# Reading a Nanobody Interface, One Swap at a Time

The target is the Retrotransposon Copia-like N-terminal domain-containing protein from the grapevine, Vitis vinifera. The binder is a nanobody, a single antibody domain that reaches its target mainly through three loops, CDR1, CDR2 and CDR3. Every structure and every binding outcome below is computed by a model; none has been measured in a lab.

Target sequence: MAFSSSASSNVIFAPPNIGHLVSIKLSDTNYLIWSSQIVLVLKSHDLMGFVDGFEPCPSKSLDGSLNPAYILWNKKDQCVLSWINATLSDKVLASVYGITSAREVWSSLANKFASQSRTRVHHLKRKL

Starting nanobody: EVQLVESGGGLVQAGGSLRLSCVASGIDLEDNILAWYRQPPGNERDWVATIREDRTKYADSVKGRFTVSRDNAKNTLYLQMNSLEPEDTATYYCWDNDNEIWGQGTLVTVSS

In silico complex, binder last:
Amino acid sequence: MAFSSSASSNVIFAPPNIGHLVSIKLSDTNYLIWSSQIVLVLKSHDLMGFVDGFEPCPSKSLDGSLNPAYILWNKKDQCVLSWINATLSDKVLASVYGITSAREVWSSLANKFASQSRTRVHHLKRKL
Amino acid sequence: EVQLVESGGGLVQAGGSLRLSCVASGIDLEDNILAWYRQPPGNERDWVATIREDRTKYADSVKGRFTVSRDNAKNTLYLQMNSLEPEDTATYYCWDNDNEIWGQGTLVTVSS
């Protein structure tokens, strides 16, 4: 669903079970394959913006009250975060402990595996 | 040295237009995810618009009035602001998401 995160959207995101779409868990040796599968799932649900920065977090407050756009954004962000965490091996999950946004976990994982030259080159080409 | 420098801010009457520019030096903006944010007086910084290649996205409060664009040859990000309202009064900042760099800001004041 391609509409913005505004409260006027009737798009209530009900998270699907991604176990059928992402069968591997991220480990030291498979970042490229893992990330390509996650990217495909995120793009198919129009959620890639939550990890690449294209869908930034709105202000939490609007005129002294909770912003409805933030509420919807946060639901989607936490869904993406839960998907990413569910696809991490125990060792990798421990290394991102305490991170509470999808963008930050995604960046942390990219940086951790960017010391591998193949992963770093792929990441730079996607950004270019 | 790496920096982003905004310009084009100023005082404008409600209903008017301004175009903001953000010029990068020391980095290349091409293919980056770039954004405009604004900080109204006494409030937190709030997202306005994002651009990557030909794709754009806007906050609901500015949709239809603001247009983000860029000129890769000039290494410059733009924000065309039309039909300005007093609520658009803020310091506007450009953001390069890929390099995680903020500009220094340009003040826009919309008077009634």
């Amino acid at each position: 669903m391609a509409f913005s995160s505004s409260a006027s959207s009737n798009v209530i995101f009900a998270p699907p079970n991604i176990g059928h779409l992402v069968s591997i868990k991220l480990s030291d040796t498979n970042y490229l394959i893992w990330s390509s599968q996650i990217v495909l799932v995120l793009k198919s649900h129009d959620l890639m913006g939550f990890v690449d920065g294209f869908e930034p977090c709105p202000s939490k407050s609007l005129d002294g009250s909770l912003n409805p756009a933030y509420i919807l954004w946060n639901k989607k962000d936490q869904c993406v975060l839960s998907w990413i965490n569910a696809t991490l091996s125990d060792k990798v999950l421990a290394s991102v402990y305490g991170i509470t946004s999808a963008r930050e976990v995604w960046s942390s994982l990219a940086n951790k595996f960017a010391s591998q030259s193949r992963t770093r080159v792929h990441h730079l080409k996607r950004k270019l | 040295e790496v920096q982003l420098v905004e310009s084009g801010g100023g005082l404008v009457q409600a209903g008017g237009s301004l175009r903001l520019s953000c010029v990068a030096s020391g980095i290349d903006l091409e293919d980056n995810i770039l954004a405009w944010y604004r900080q109204p007086p006494g409030n937190e910084r709030d997202w306005v618009a994002t651009i990557r290649e030909d794709r754009t996205k806007y906050a609901d409060s500015v949709k239809g009035r603001f247009t983000v664009s860029r000129d890769n040859a000039k290494n410059t990000l733009y924000l065309q602001m039309n039909s300005l309202e007093p609520e658009d009064t803020a310091t506007y900042y450009c953001w390069d998401n890929d390099n995680e760099i903020w500009g220094q800001g340009t003040l826009v004041t919309v008077s009634s």

Residues are numbered sequentially along each chain, not by an antibody scheme.

The starting design sits over a target loop running from Gly53 to Asp63, with Asp52 and Arg103 contributing from neighboring helices. Target Phe54 is the hub: binder Ile33 in CDR1 and Thr50, Arg52, Arg55 and Lys57 in CDR2 all pack against it. Charge frames this greasy center. Binder Arg52 forms a salt bridge with target Asp52, and binder Lys57 forms one with target Glu55. In CDR3, binder Asn97 hydrogen-bonds to target Arg103 and to the backbone of target Asp52. At the edge, the framework residues Asp46 and Trp47 meet target Ser59 and Pro56.

Each variant below is compared with the current lead, which at first is this starting design.

## R52W/R55F

Problem: Two CDR2 arginines become aromatic. Arg52 holds target Asp52 in a salt bridge and packs on target Phe54; Arg55 also packs on Phe54. Does more aromatic surface around a phenylalanine help?

Solution: Predicted affinity falls, and the current lead stays as it is. The model does not settle on a trustworthy placement for either new side chain. A likely reason is that Trp52 has no charge with which to answer Asp52, though the two swaps come together and their effects can't be separated.

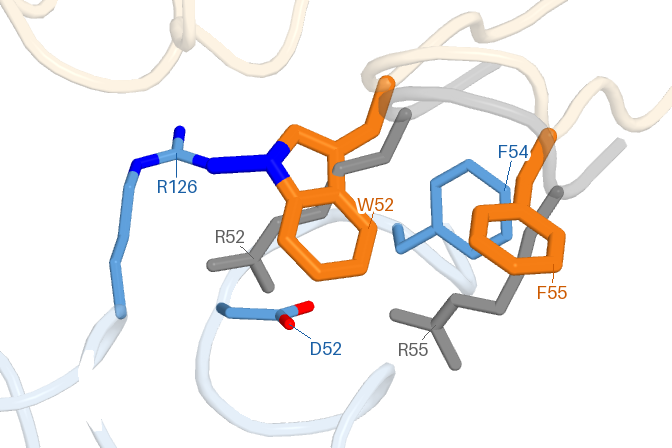
Close-up of R52W/R55F near target Asp52, Phe54 and Arg126, with the old side chains in gray, the new ones in orange and the target's residues in blue. Here and below, any dashes link polar atoms that lie close in one sampled model; the description keeps to bonds found in a majority of the models.

## R55K/E100K

Problem: Arg55 in CDR2, which packs on target Phe54, becomes lysine. In the same variant Glu100 in CDR3, which makes only slight contact with target Arg103, also becomes lysine, so its charge flips. What happens to the complex?

Solution: The pair is predicted to stabilize the complex, and both swaps are carried forward in a new current lead. Lys55 still packs on Phe54, while Lys100 sits near Arg103, a residue of like charge. That proximity would not be expected to help, and the binder's modelled pose also shifts, so the contacts leave the gain unexplained. Nor can it be assigned to either swap alone.

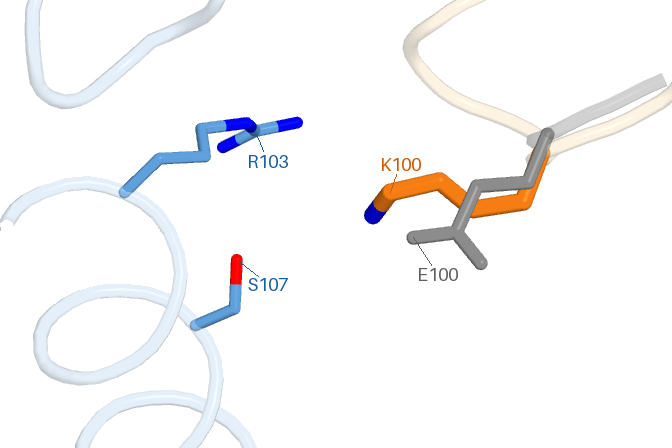
Close-up of the E100K swap near target Arg103 and Ser107.

## D98Y

Problem: Asp98 in CDR3 has no steady contact with the target. Tyrosine is larger and aromatic, so it could reach something new. Is an idle position a free opportunity?

Solution: This variant is expected to be a weaker binder, and the lead is unchanged. Tyr98 does find a partner, packing on target His123, but Lys55 in CDR2 loses its packing on target Phe54. The new contact may cost more than it brings by disturbing the packing around Phe54.

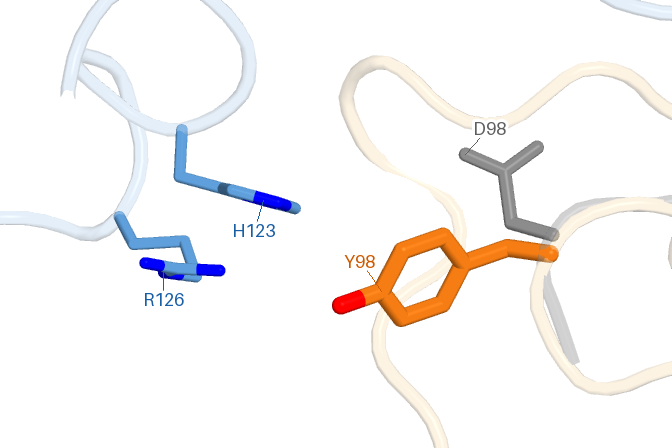
Close-up of D98Y near target His123 and Arg126, with the old binder laid onto the new pose.

## K57R

Problem: Lys57 in CDR2 packs on target Phe54 and Glu55 and forms a salt bridge with Glu55. Arginine keeps the positive charge but carries a bulkier, flatter end group. Does the interface notice?

Solution: Hardly. Computed binding stays about level, so the current lead keeps its lysine. Arg57 reproduces the same packing and the same salt bridge. The shared positive charge probably explains why the two are interchangeable here.

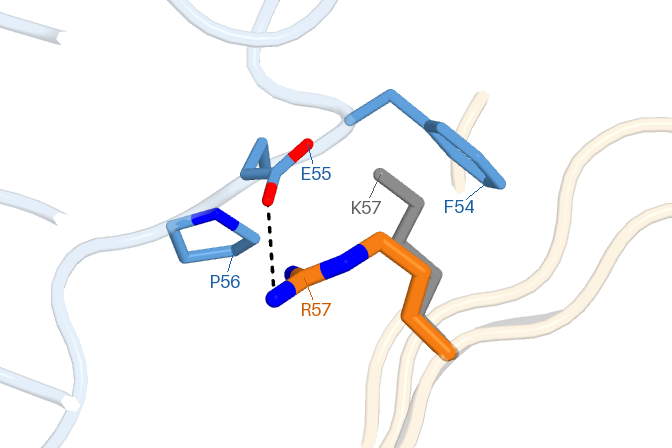
Close-up of K57R near target Phe54, Glu55 and Pro56.

## I33Y/K57Y

Problem: Two positions become tyrosine together. Ile33 in CDR1 packs on target Asp52, Gly53 and Phe54, while Lys57 in CDR2 packs on Phe54 and Glu55 and pairs with Glu55's charge. Can two aromatic rings stand in for a small greasy residue and a charged one?

Solution: The calculation strongly disfavors this variant, and neither swap is kept. Neither tyrosine gets a placement the model trusts. Losing the positive charge opposite Glu55 is a plausible contributor, but the new bulk at position 33 may matter as well, and this variant doesn't separate them.

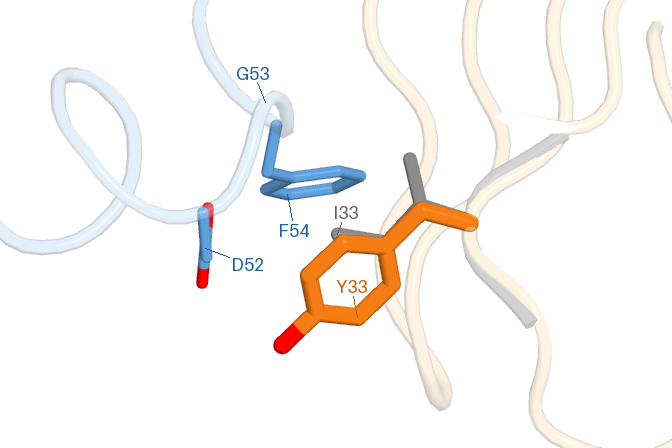
Close-up of the I33Y swap near target Asp52, Gly53 and Phe54, with the variant laid onto the earlier design's pose.

## N97R/K100N

Problem: Both swaps fall in CDR3. Asn97 hydrogen-bonds to target Arg103 and to the backbone of target Asp52; Lys100 lies close to Arg103 with the same charge. The variant puts a positive charge at 97 and removes the one at 100. Is that a fair trade?

Solution: Computed binding goes down sharply, and the lead stands. No dependable pose emerges for Arg97 or Asn100. One reasonable inference is that a positive Arg97 is poorly suited to a spot facing Arg103, although the simultaneous change at 100 clouds the reading.

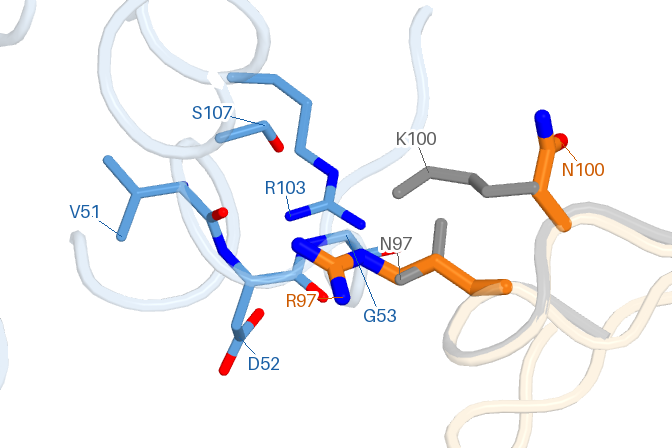
Close-up of N97R/K100N near target Val51, Asp52, Gly53, Arg103 and Ser107, with the variant laid onto the earlier design's pose.

## N97G

Problem: Here Asn97 changes alone, to glycine. The asparagine's hydrogen bonds reach target Arg103 and the backbone of target Asp52, and glycine has no side chain to make either. How much rests on this one residue?

Solution: A great deal, by this estimate: the swap is predicted to destabilize the complex severely, and Asn97 stays in the lead. The model offers no reliable position for Gly97. The simplest explanation is the loss of the polar side chain that served both target residues.

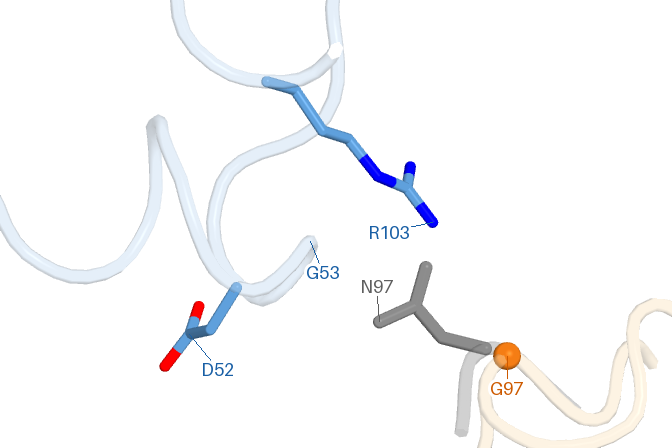
Close-up of N97G near target Asp52, Gly53 and Arg103.

## R52L

Problem: Arg52 in CDR2 does two jobs, forming a salt bridge with target Asp52 and packing on target Phe54. Leucine could still offer grease to Phe54, but it has no charge. Which job counts for more?

Solution: Predicted affinity falls steeply, so Arg52 remains. Leu52 is not placed with any confidence, which means the model can't show whether the packing survives. The result fits the idea that an uncharged side chain leaves Asp52 without its partner.

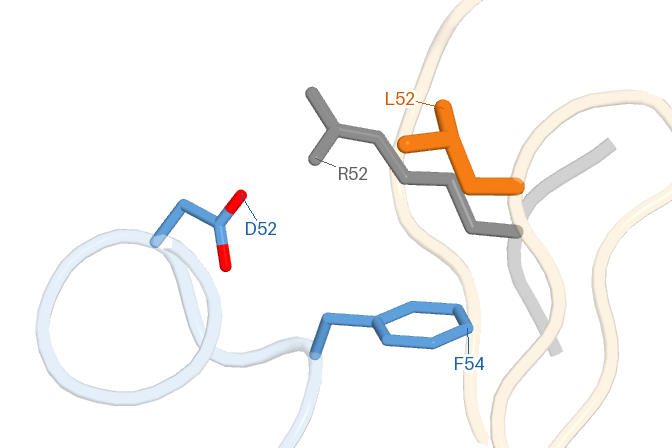
Close-up of R52L near target Asp52 and Phe54.

## N97Y

Problem: Position 97 is tested again, this time with tyrosine. Unlike glycine, it has a polar hydroxyl group, but on a large aromatic ring. Could it replace the asparagine that hydrogen-bonds to target Arg103 and the Asp52 backbone?

Solution: The calculation disfavors it, and the current lead is kept. Tyr97 has no well-defined pose in the model. Its size may simply be a poor match for a site where the compact asparagine makes two polar contacts.

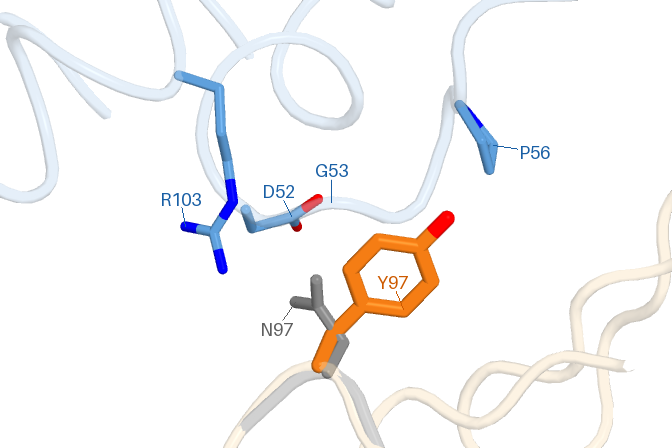
Close-up of N97Y near target Asp52, Gly53, Pro56 and Arg103, with the variant laid onto the earlier design's pose.

## I51V

Problem: Ile51 in CDR2 only grazes target Phe54. Valine is also greasy, and smaller by a single carbon. Can so modest a trim at so quiet a position matter?

Solution: The variant is expected to be a much weaker binder, and Ile51 stays. Val51 receives no pose worth trusting. The contacts do not account for so large a drop, since Ile51 hardly meets the target to begin with.

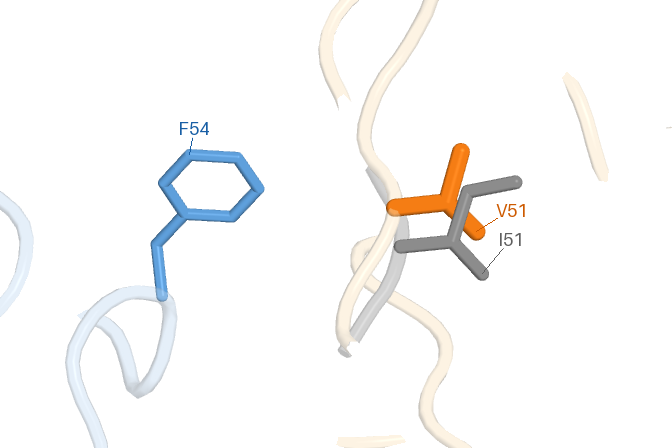
Close-up of I51V near target Phe54.

## R52H

Problem: Position 52 comes up once more, with histidine replacing the arginine that pairs with target Asp52 and packs on target Phe54. Histidine is a ring that can hydrogen-bond, but it is mostly uncharged at neutral pH. Is that enough?

Solution: Computed binding goes down by a wide margin, and the lead does not change. His52 is left without a confident placement. As with leucine, the likely problem is the loss of a dependable positive charge opposite Asp52.

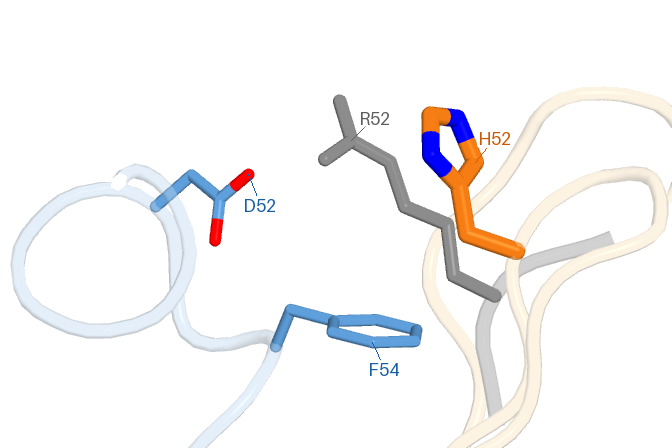
Close-up of R52H near target Asp52 and Phe54.

## T50I

Problem: Thr50 in CDR2 packs on target Phe54. Isoleucine has a similar branched shape but exchanges the hydroxyl group for more hydrocarbon. What does a greasier side chain do here?

Solution: This swap is favored by the calculation, and T50I joins the current lead. Ile50 packs on Phe54 and also on target Pro56. Nearby, the side chains of Asp46 and Lys57 gain hydrogen bonds to the backbones of target Ser59 and Phe54, while Lys57 loses its packing on target Glu55 but keeps the salt bridge. The added hydrophobic surface probably suits the Phe54 and Pro56 patch.

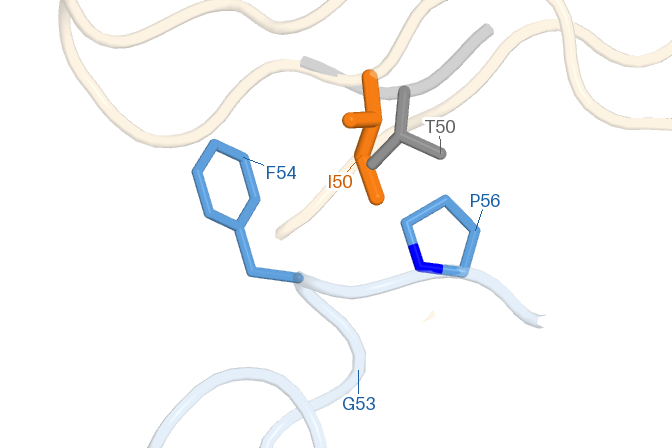
Close-up of T50I near target Gly53, Phe54 and Pro56.

## I33Q

Problem: In the current lead, Ile33 in CDR1 packs on target Asp52 and Phe54. Glutamine is polar and can hydrogen-bond. Would a polar contact be worth more than a greasy one?

Solution: Predicted affinity falls, and Ile33 is retained. Gln33 does make a hydrogen bond to the backbone of target Gly53 and still packs on Phe54, but the contact with Asp52 is gone. The new bond evidently doesn't compensate in the model, perhaps because a polar side chain is less at home beside Phe54.

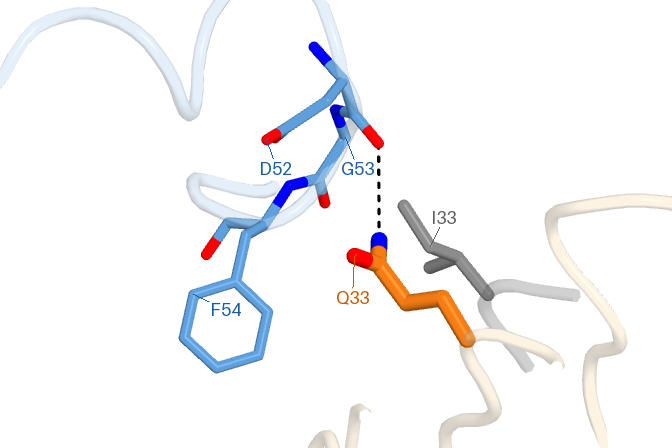
Close-up of I33Q near target Asp52, Gly53 and Phe54.

## K57L

Problem: Lys57 now packs on target Phe54, hydrogen-bonds to its backbone and keeps a salt bridge with target Glu55. Leucine offers grease alone. Is grease sufficient next to Phe54?

Solution: The swap is predicted to destabilize the complex badly, so the lysine stays. Leu57 lacks a credible pose. Leucine can neither pair with Glu55's charge nor form the side-chain hydrogen bond, which likely explains the drop.

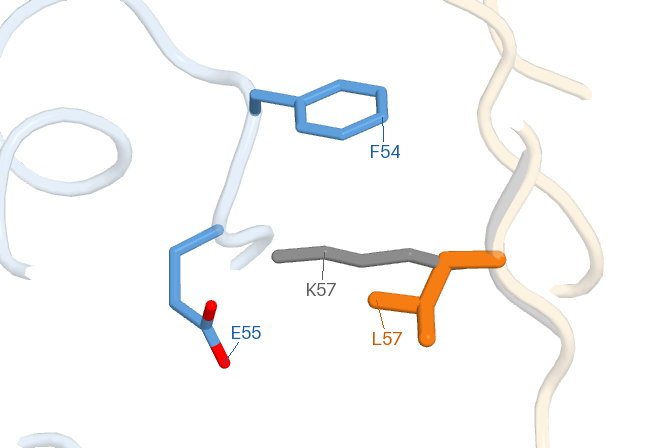
Close-up of K57L near target Phe54 and Glu55, with the variant laid onto the earlier design's pose.

## N97D

Problem: Asn97 still hydrogen-bonds to target Arg103 and to the backbone of target Asp52. Aspartate is nearly the same size but negatively charged, with a positive residue on one side and a negative one on the other. Which neighbor decides?

Solution: Computed binding goes up, and N97D enters the current lead. Asp97 forms a salt bridge with Arg103. The hydrogen bonds of Asn97 are gone, as is Ile33's packing on Asp52. Pairing opposite charges with Arg103 probably outweighs those losses.

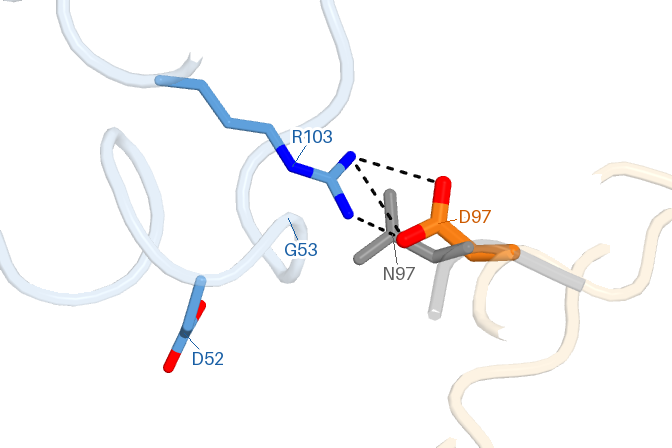
Close-up of N97D near target Asp52, Gly53 and Arg103.

## I50T

Problem: This variant returns position 50 to the threonine of the starting design, now with Asp97 in place. Ile50 packs on target Phe54 and Pro56. Does the isoleucine still matter in the new context?

Solution: It appears to matter greatly: the variant is expected to be a far weaker binder, and Ile50 stays. Thr50 hydrogen-bonds to the backbone of Phe54 and packs on it, but the Pro56 contact disappears. Ile33 also loses its packing on Phe54, and Asp46 its packing on target Pro58. Less hydrophobic surface at position 50 is the likely root.

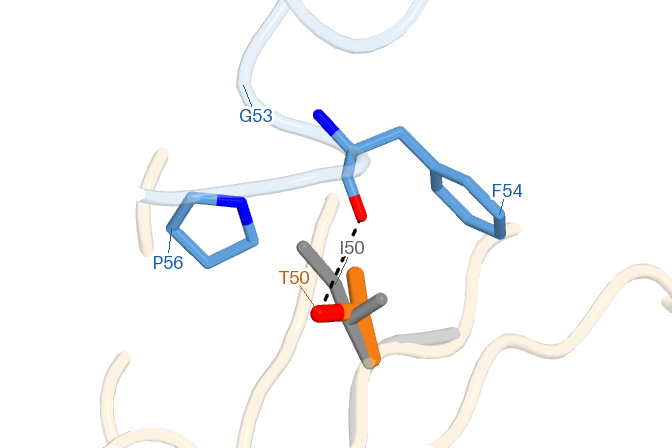
Close-up of I50T near target Gly53, Phe54 and Pro56, with the old binder laid onto the new pose.

## The final design

The best design overall carries R55K/E100K, T50I and N97D, and is predicted to bind far better than the starting nanobody.

Final nanobody: EVQLVESGGGLVQAGGSLRLSCVASGIDLEDNILAWYRQPPGNERDWVAIIREDKTKYADSVKGRFTVSRDNAKNTLYLQMNSLEPEDTATYYCWDDDNKIWGQGTLVTVSS

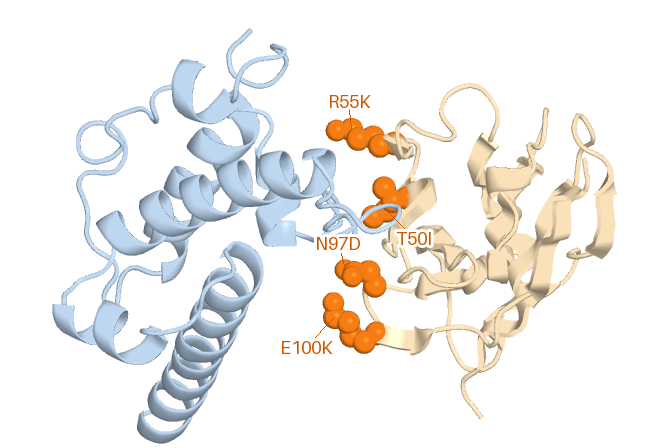
The whole final complex, with the target in pale blue, the binder in pale orange and the side chains that differ from the start as orange spheres.

## What this target wants from a binder

The predictions favor a greasy center ringed by well-matched charges. The center is target Phe54 with Pro56 beside it. Position 50 wants a hydrophobic side chain: isoleucine beats threonine in both directions of the swap. Position 33 also favors isoleucine, with glutamine faring worse; tyrosine there was tried only alongside a second change.

Around that center, position 52 needs arginine's positive charge facing target Asp52, and neither leucine nor histidine replaces it. Position 57 needs a positive charge for target Glu55, and lysine and arginine serve about equally. Position 97 favors a compact, negative aspartate for target Arg103; asparagine is the next choice, while glycine and tyrosine do worse.

Some lessons stay tentative. Lysines at 55 and 100 are favored as a pair, but their separate contributions are unknown, and Lys100 lies near the like-charged Arg103. Position 51 prefers isoleucine to valine for reasons the contacts don't reveal. Framework residues Glu44, Asp46 and Trp47 touch the stretch from Pro56 to Ser59 in the final model, but no swap tests them.

What to avoid, then, is removing a charge that already has a partner, trimming the grease over Phe54 and Pro56, or adding a bulky aromatic in CDR3 just to gain a contact, as Tyr98 does with target His123.